# Fitting a minibinder to a nuclear transport factor 2 family protein

This site posed a mixed chemical problem: exposed nonpolar side chains lay beside glutamates and lysines, so a binder had to cover greasy surface without burying charges unpaired. The target was a nuclear transport factor 2 family protein from Flavobacteriaceae, and the binder had 74 residues. All structures and binding effects here were computed, and none was tested experimentally.

Target sequence: MRKTLVTTLILLSQFVIAQTQKDSLQVKETVRKYIESFYLTQPEKGQESIHPLLAKRTIQEFADGSEFLKGMSFEEMNNLGKVFNAKGKYNKDSKKEIIILDMMDKTASVKLIAEGWVDYMHLGKINGKWKIINILWQISNK

Starting binder: MERLDVKGLSEEERRKKLDELYEKVRKEIEEKGDPKGQVLLDAFQMIIDKVFKKGEPLTNFNFDLLYNVYEYLQ

Computed backbone of the complex, before any changes:
Amino acid sequence: MRKTLVTTLILLSQFVIAQTQKDSLQVKETVRKYIESFYLTQPEKGQESIHPLLAKRTIQEFADGSEFLKGMSFEEMNNLGKVFNAKGKYNKDSKKEIIILDMMDKTASVKLIAEGWVDYMHLGKINGKWKIINILWQISNK
Amino acid sequence: MERLDVKGLSEEERRKKLDELYEKVRKEIEEKGDPKGQVLLDAFQMIIDKVFKKGEPLTNFNFDLLYNVYEYLQ
Repeated sequence: MRKTLVTTLILLSQFVIAQTQKDSLQVKETVRKYIESFYLTQPEKGQESIHPLLAKRTIQEFADGSEFLKGMSFEEMNNLGKVFNAKGKYNKDSKKEIIILDMMDKTASVKLIAEGWVDYMHLGKINGKWKIINILWQISNK
Repeated sequence: MERLDVKGLSEEERRKKLDELYEKVRKEIEEKGDPKGQVLLDAFQMIIDKVFKKGEPLTNFNFDLLYNVYEYLQ
């Protein structure tokens, strides 16, 4: 009885580890698809990586130096994906470091270090699929 | 062409500079007959329409997108 209980607990722990690794890879894949959609001008793939209720925001300045929170919604992201790399500055080798800061079974916090900016992201797992739901970004520090 | 840094420009000056650059880009697309350029400019316009609808000021981020279209044409 004690040996059967220990064996069952070991098997359950191995299953949890495998599921966590699968989710971790899927979160990274979603973020990679997102950033590559801009680098490679694939806005439809970018749309697959984000949730329709996406909030993407950054802090910017008025003319007088006071600050505001500038945002882009789901629809704006599709058009951004078309124009972002119009001059061909970026490619598949452009910087895209993906760091999972923390995650649970349905939620993840991610730092994406891109070529010239940083995205802090929240993802949610919805119907088995990881989607980006929040982005707070800024131009990289010099 | 060196990109305009709009920091320090009034909201009115930013709008004037954006309109000037936009018209320059639009005319070049028309002269070249570049349908891809027109798709890019239309996508930019969709973004900028949202900026105006929200009452947000124009920033270097917005100008950079239009400069991307301009530089594509070069």

The binder's helix 2 lay along the target helix running from Glu75 to Phe84. The following loop crossed the target's strands near Phe68 and Lys70, and helix 3 reached toward its Ala86 and Lys87. Each trial altered the parent sequence, meaning the best design up to that point.

## Helix 2 and the adjoining loop

In the first trial, L40V was predicted to be strongly unfavorable. Leu40, in binder helix 2, had rested against the target's Val83 and Ala86, and the variant had no reliable docked model. Valine is shorter and less suited to helices, so it may have weakened both the contact and the helix.

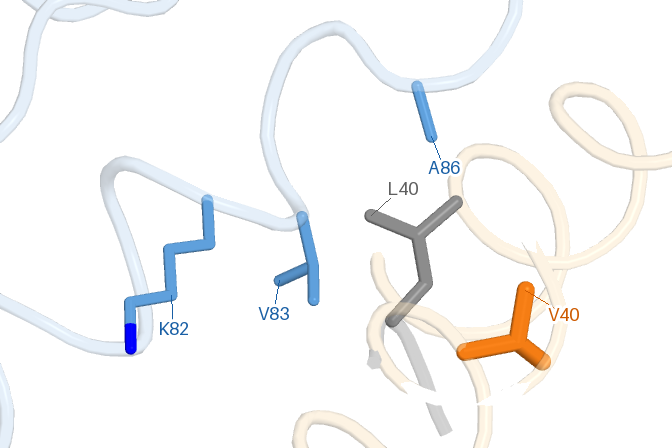
L40V overlaid on the parent's pose near target Lys82, Val83 and Ala86, with the old side chain gray, the new one orange and target residues blue. These views use one predicted model apiece and draw its polar contacts as dashes; the text goes by what most predictions agree on, which may be fewer bonds.

After E56Q+E71D, the binder was expected to bind about as before, and the parent sequence stayed. In the loop, Gln56 still touched target Lys70 but gave up glutamate's salt bridge to it and its contact with target Phe68. New contacts to Lys70 from the binder's Pro57 backbone and Thr59 may have compensated. In helix 3, Asp71 preserved the salt bridge to target Lys87.

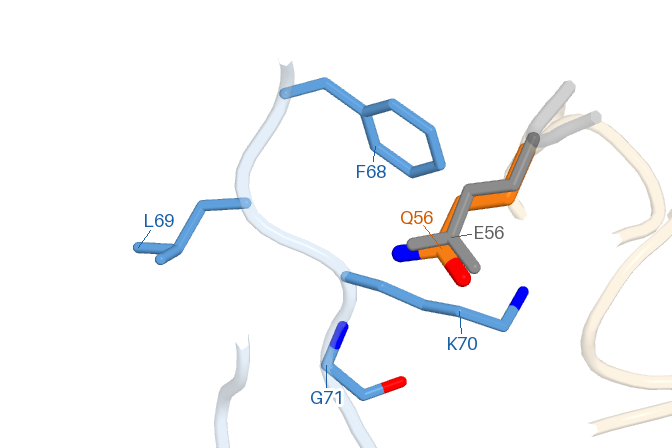
E56Q beside target Phe68, Lys70 and Gly71.

With K54A+P57K in place, the binder was predicted to underperform the parent sequence. Lys54, in helix 2, had paired with target Glu76 and hydrogen-bonded to the target's Gly71 backbone, while the loop's Pro57 lay against target Phe62 and Phe68. No convincing pose emerged. Alanine's lack of a polar side chain or the loss of proline's rigid ring could have been responsible.

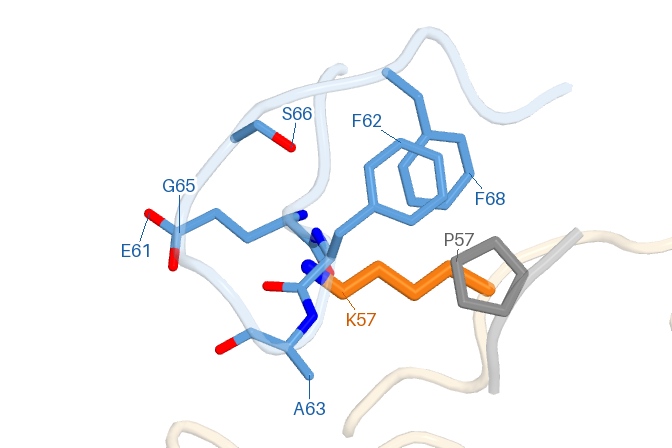
P57K overlaid on the parent's pose near target Phe62 and Phe68.

The modeled interface for A43V+K54N was far worse than the parent's. Ala43, in helix 2, had nestled against target Asn79 and Lys82, where a branched valine might crowd. Asparagine at 54 lacked lysine's reach and charge. Without a dependable pose, neither explanation could be singled out.

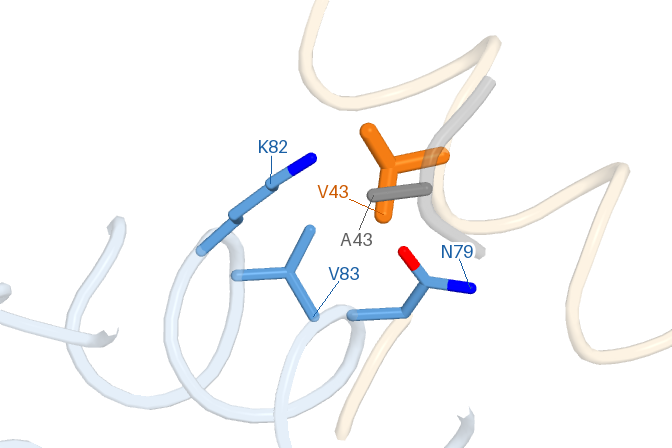
A43V beside target Asn79, Lys82 and Val83.

## The nonpolar patch and its borders

K54S+F61I was unfavorable in the prediction, and its placement was uncertain. Phe61, in binder helix 3, had covered the target's Met72, Leu80 and Trp137, a patch that isoleucine would probably fill less well than a broad ring. However, serine also removed the positive charge at 54, so the ring's contribution was not isolated.

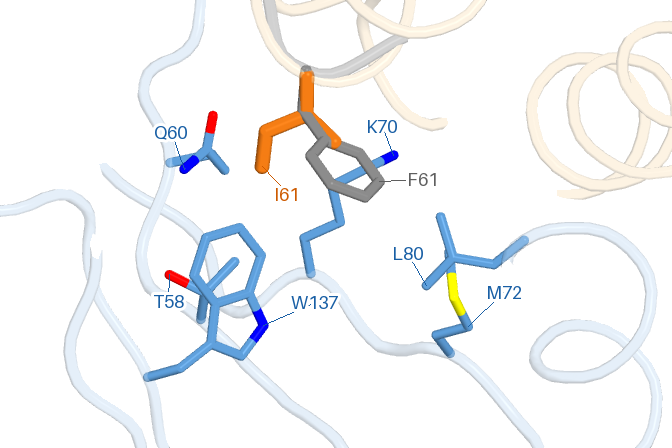
F61I among target Met72, Leu80 and Trp137.

After I47L+K54R, the binder was predicted to bind tighter, and this became the parent sequence. In helix 2, Leu47 kept isoleucine's contacts with target Asn79 and Leu80 but traded Met72 for Glu76; binder Phe61 lost touch with Leu80. Arg54 retained both the Glu76 salt bridge and the Gly71 backbone bond. Leucine's preference for helices or arginine's broader hydrogen-bonding group may have helped.

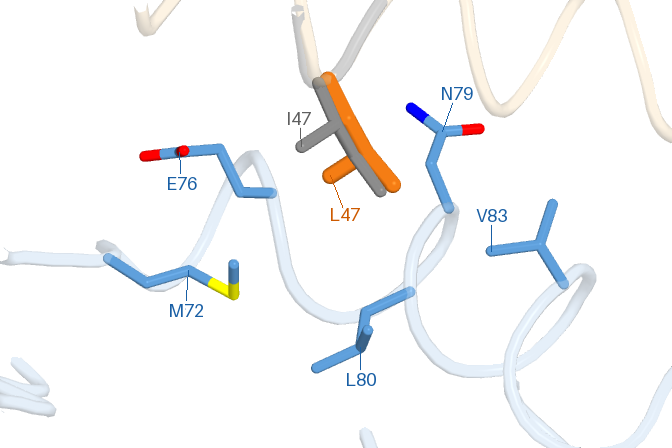
I47L beside target Met72, Glu76, Asn79 and Leu80.

With T59L alone, the binder appeared in the model to fall far behind the parent sequence, and it found no clear pose. The loop's Thr59 had hydrogen-bonded to target Gln60 and pressed against both it and Phe68. Leucine is bulkier and has no hydroxyl, suggesting that this spot suited a small polar residue.

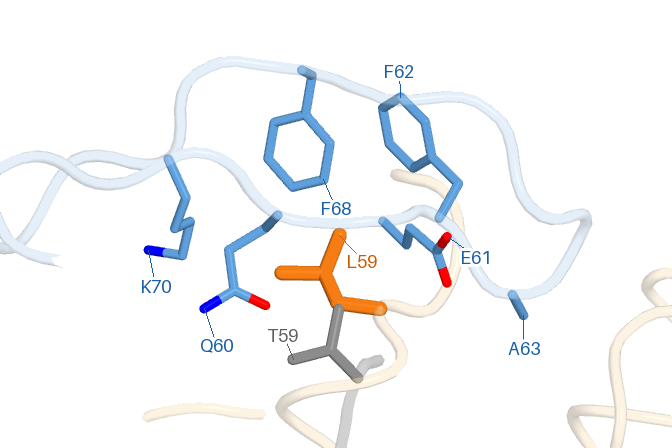
T59L near target Gln60, Phe68 and Lys70.

For L40F, the computed interface was much poorer than the parent's, with no trustworthy pose. The ring may have been too large for the space Leu40 occupied against target Val83 and Ala86. Since valine had also fared badly, the position seemed to depend on size and shape as well as hydrophobicity.

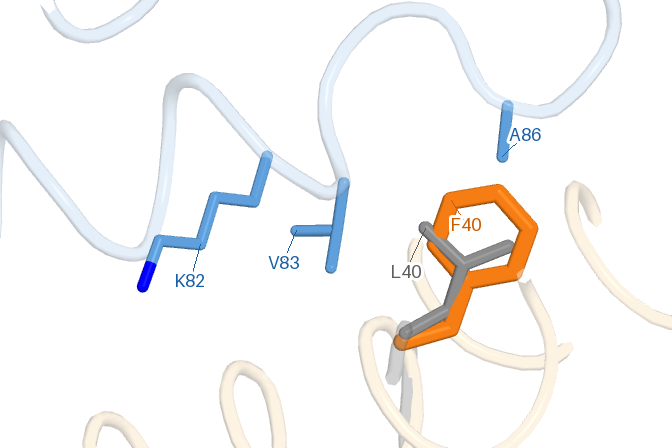
L40F beside target Lys82, Val83 and Ala86.

R54E+N62G was predicted to be highly unfavorable, and docking was unresolved. Glutamate replaced the binder's partner for target Glu76 with a like charge, which would be expected to repel it. Asn62 by then only grazed target Lys70, but glycine could have loosened binder helix 3.

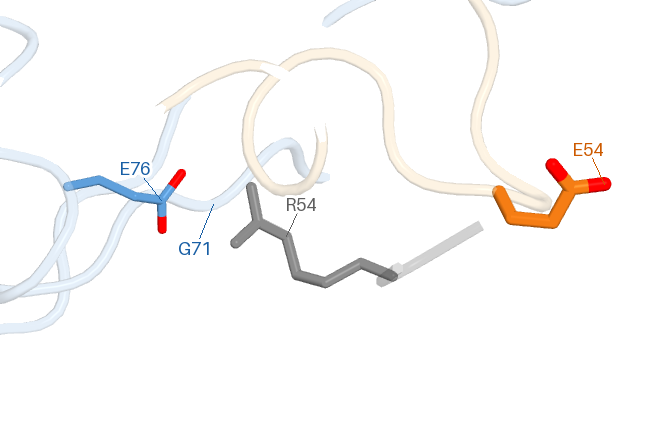
R54E overlaid on the parent's pose near target Gly71 and Glu76.

After Y72M, the binder was expected to bind far more loosely, and the model could not place it securely. Tyr72, near the end of helix 3, had leaned on target Ala86. A flexible methionine may be a poor substitute for a flat ring, although that modest contact did not explain so large an effect.

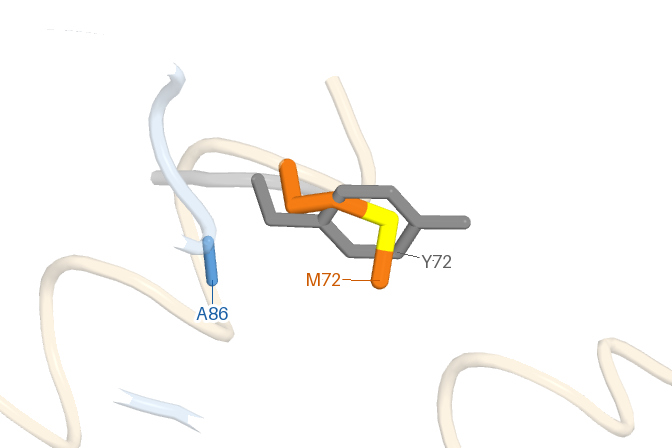
Y72M beside target Ala86.

## Around the target's Ala63 loop and along helix 2

With L9Y+M46K in place, the binder was predicted to outbind the parent sequence and replaced it. Loop residue 9 only brushed target Ala63 before and after, and Lys46 in helix 2 lay against target Asn79 as methionine had. Binder Phe61 regained target Leu80, while binder Thr59 lost its Gln60 bond and Phe68 contact. Lysine may suit these polar surroundings, but the contacts offered no clear explanation.

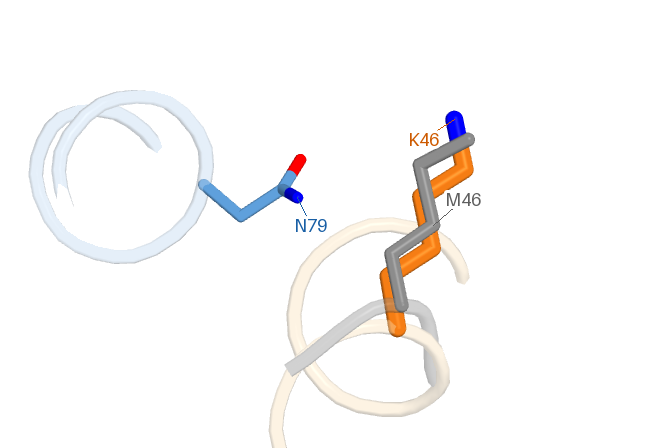
M46K beside target Asn79.

The predicted interface for S10M+K46M was far inferior to the parent's, and no firm pose was found. The binder's loop residue Ser10 had scarcely met target Ala63, and the second swap restored methionine beside target Asn79. This was consistent with a preference for Lys46, but the added greasy residue at 10 could also have done the damage.

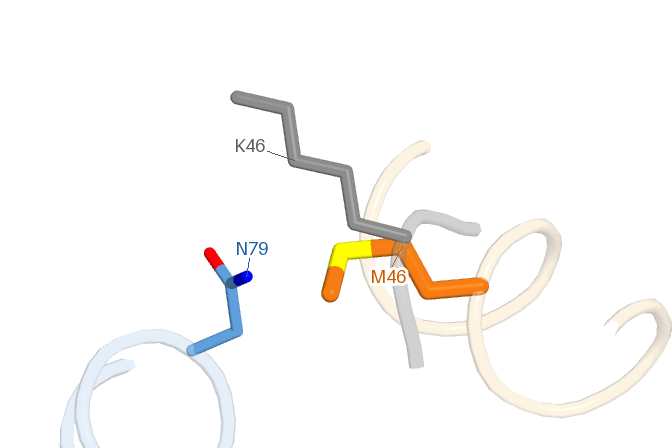
K46M overlaid on the parent's pose near target Asn79.

L47M+E56H was very unfavorable in the model, leaving the pose in doubt. Binder Leu47 had fitted against target Glu76, Asn79 and Leu80, and Glu56 had touched target Phe68 and paired with Lys70. Glutamine at 56 had been tolerated alongside E71D, so lost charge alone seemed an insufficient reason. Histidine's shape or methionine's flexibility may have mattered.

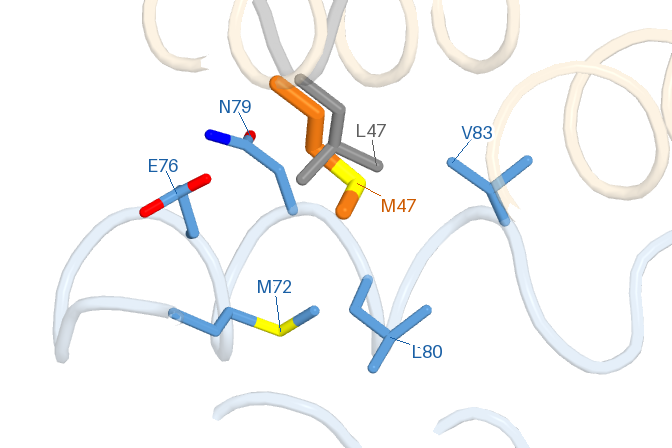
L47M among target Glu76, Asn79 and Leu80.

After E11D+K50I, the binder was predicted to bind more loosely. In helix 1, Glu11 had hydrogen-bonded to the target's Ala63 backbone, which the shorter aspartate hardly reached. In helix 2, Ile50 touched target Glu75 and Glu76 but could not replace lysine's salt bridge to Glu75. Binder Glu56 also left target Phe68. Both swaps removed polar interactions, and either could have lowered the predicted affinity.

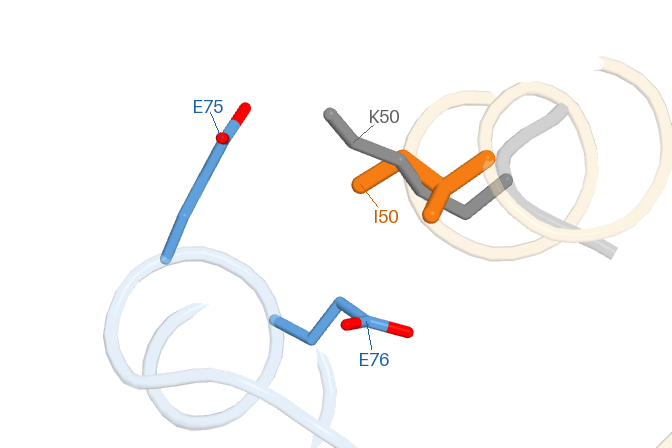
K50I beside target Glu75 and Glu76.

With E11I+R14E in place, the binder was expected to trail the parent sequence badly, and it had no credible pose. Both of these helix 1 positions had contacted target Ala63. Isoleucine could not make Glu11's backbone bond, and the charge reversal at 14 may have disturbed the helix or its approach to the target.

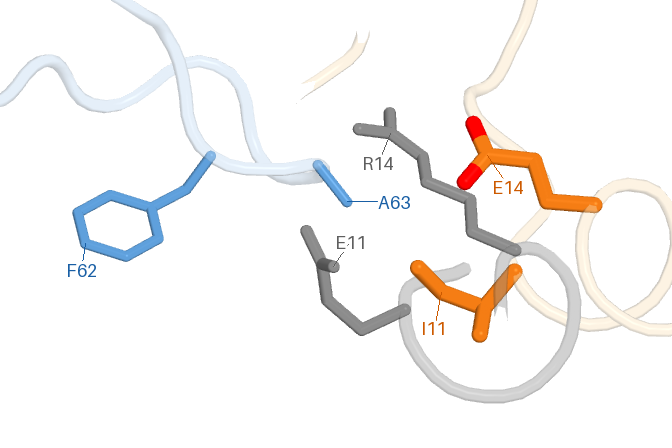
E11I+R14E overlaid on the parent's pose near target Phe62 and Ala63.

The modeled interface for V51S was better than the parent's, and the swap was kept. Val51, in helix 2, had only skimmed target Lys70, whereas serine hydrogen-bonded to it. Binder Glu56 gained packing against Lys70 and a bond to the target's Gly71 backbone, and binder Thr59 recovered its bond to Gln60, although Phe61 again lost Leu80. A small hydroxyl probably suited the lysine better than a nonpolar branch did.

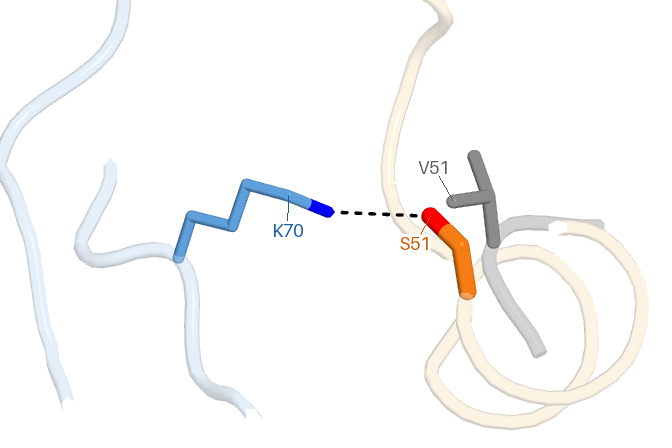
V51S beside target Lys70.

## The whole interface

The best design carried L9Y+M46K+I47L+V51S+K54R. Its interface was modeled with confidence, and it was predicted to bind far better than the starting design.

Final binder: MERLDVKGYSEEERRKKLDELYEKVRKEIEEKGDPKGQVLLDAFQKLIDKSFKRGEPLTNFNFDLLYNVYEYLQ

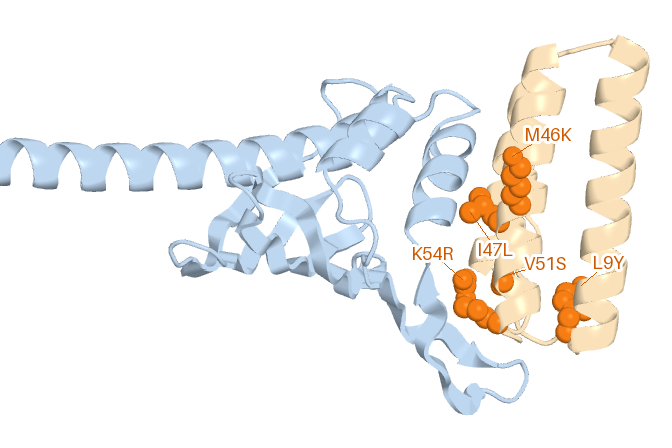
The final complex, with the target pale blue, the binder pale orange and side chains that differ from the start shown as orange spheres.

The predictions favored closely fitted nonpolar residues: binder Leu40 against target Val83 and Ala86, Leu47 against Leu80, and Tyr72 against Ala86. The best design also kept a small Ala43 by target Asn79, Pro57 on Phe62 and Phe68, and Phe61 on Met72 and Trp137, though these were only tested in paired swaps.

Around that packing, the models favored long positive side chains at binder positions 50 and 54 for target Glu75 and Glu76, and small hydroxyl-bearing ones at 51 and 59 for target Lys70 and Gln60. Binder Glu56 and an acid at 71 complemented the target's Lys70 and Lys87, although the charge at 56 appeared dispensable. Support for Lys46 and Glu11 was less direct.

The predictions argued most clearly against resizing Leu40, putting leucine at 59 or replacing Tyr72 with methionine. Every variant that removed a positive charge facing the target's Glu75 or Glu76 also fared worse in the models, though each carried a second swap.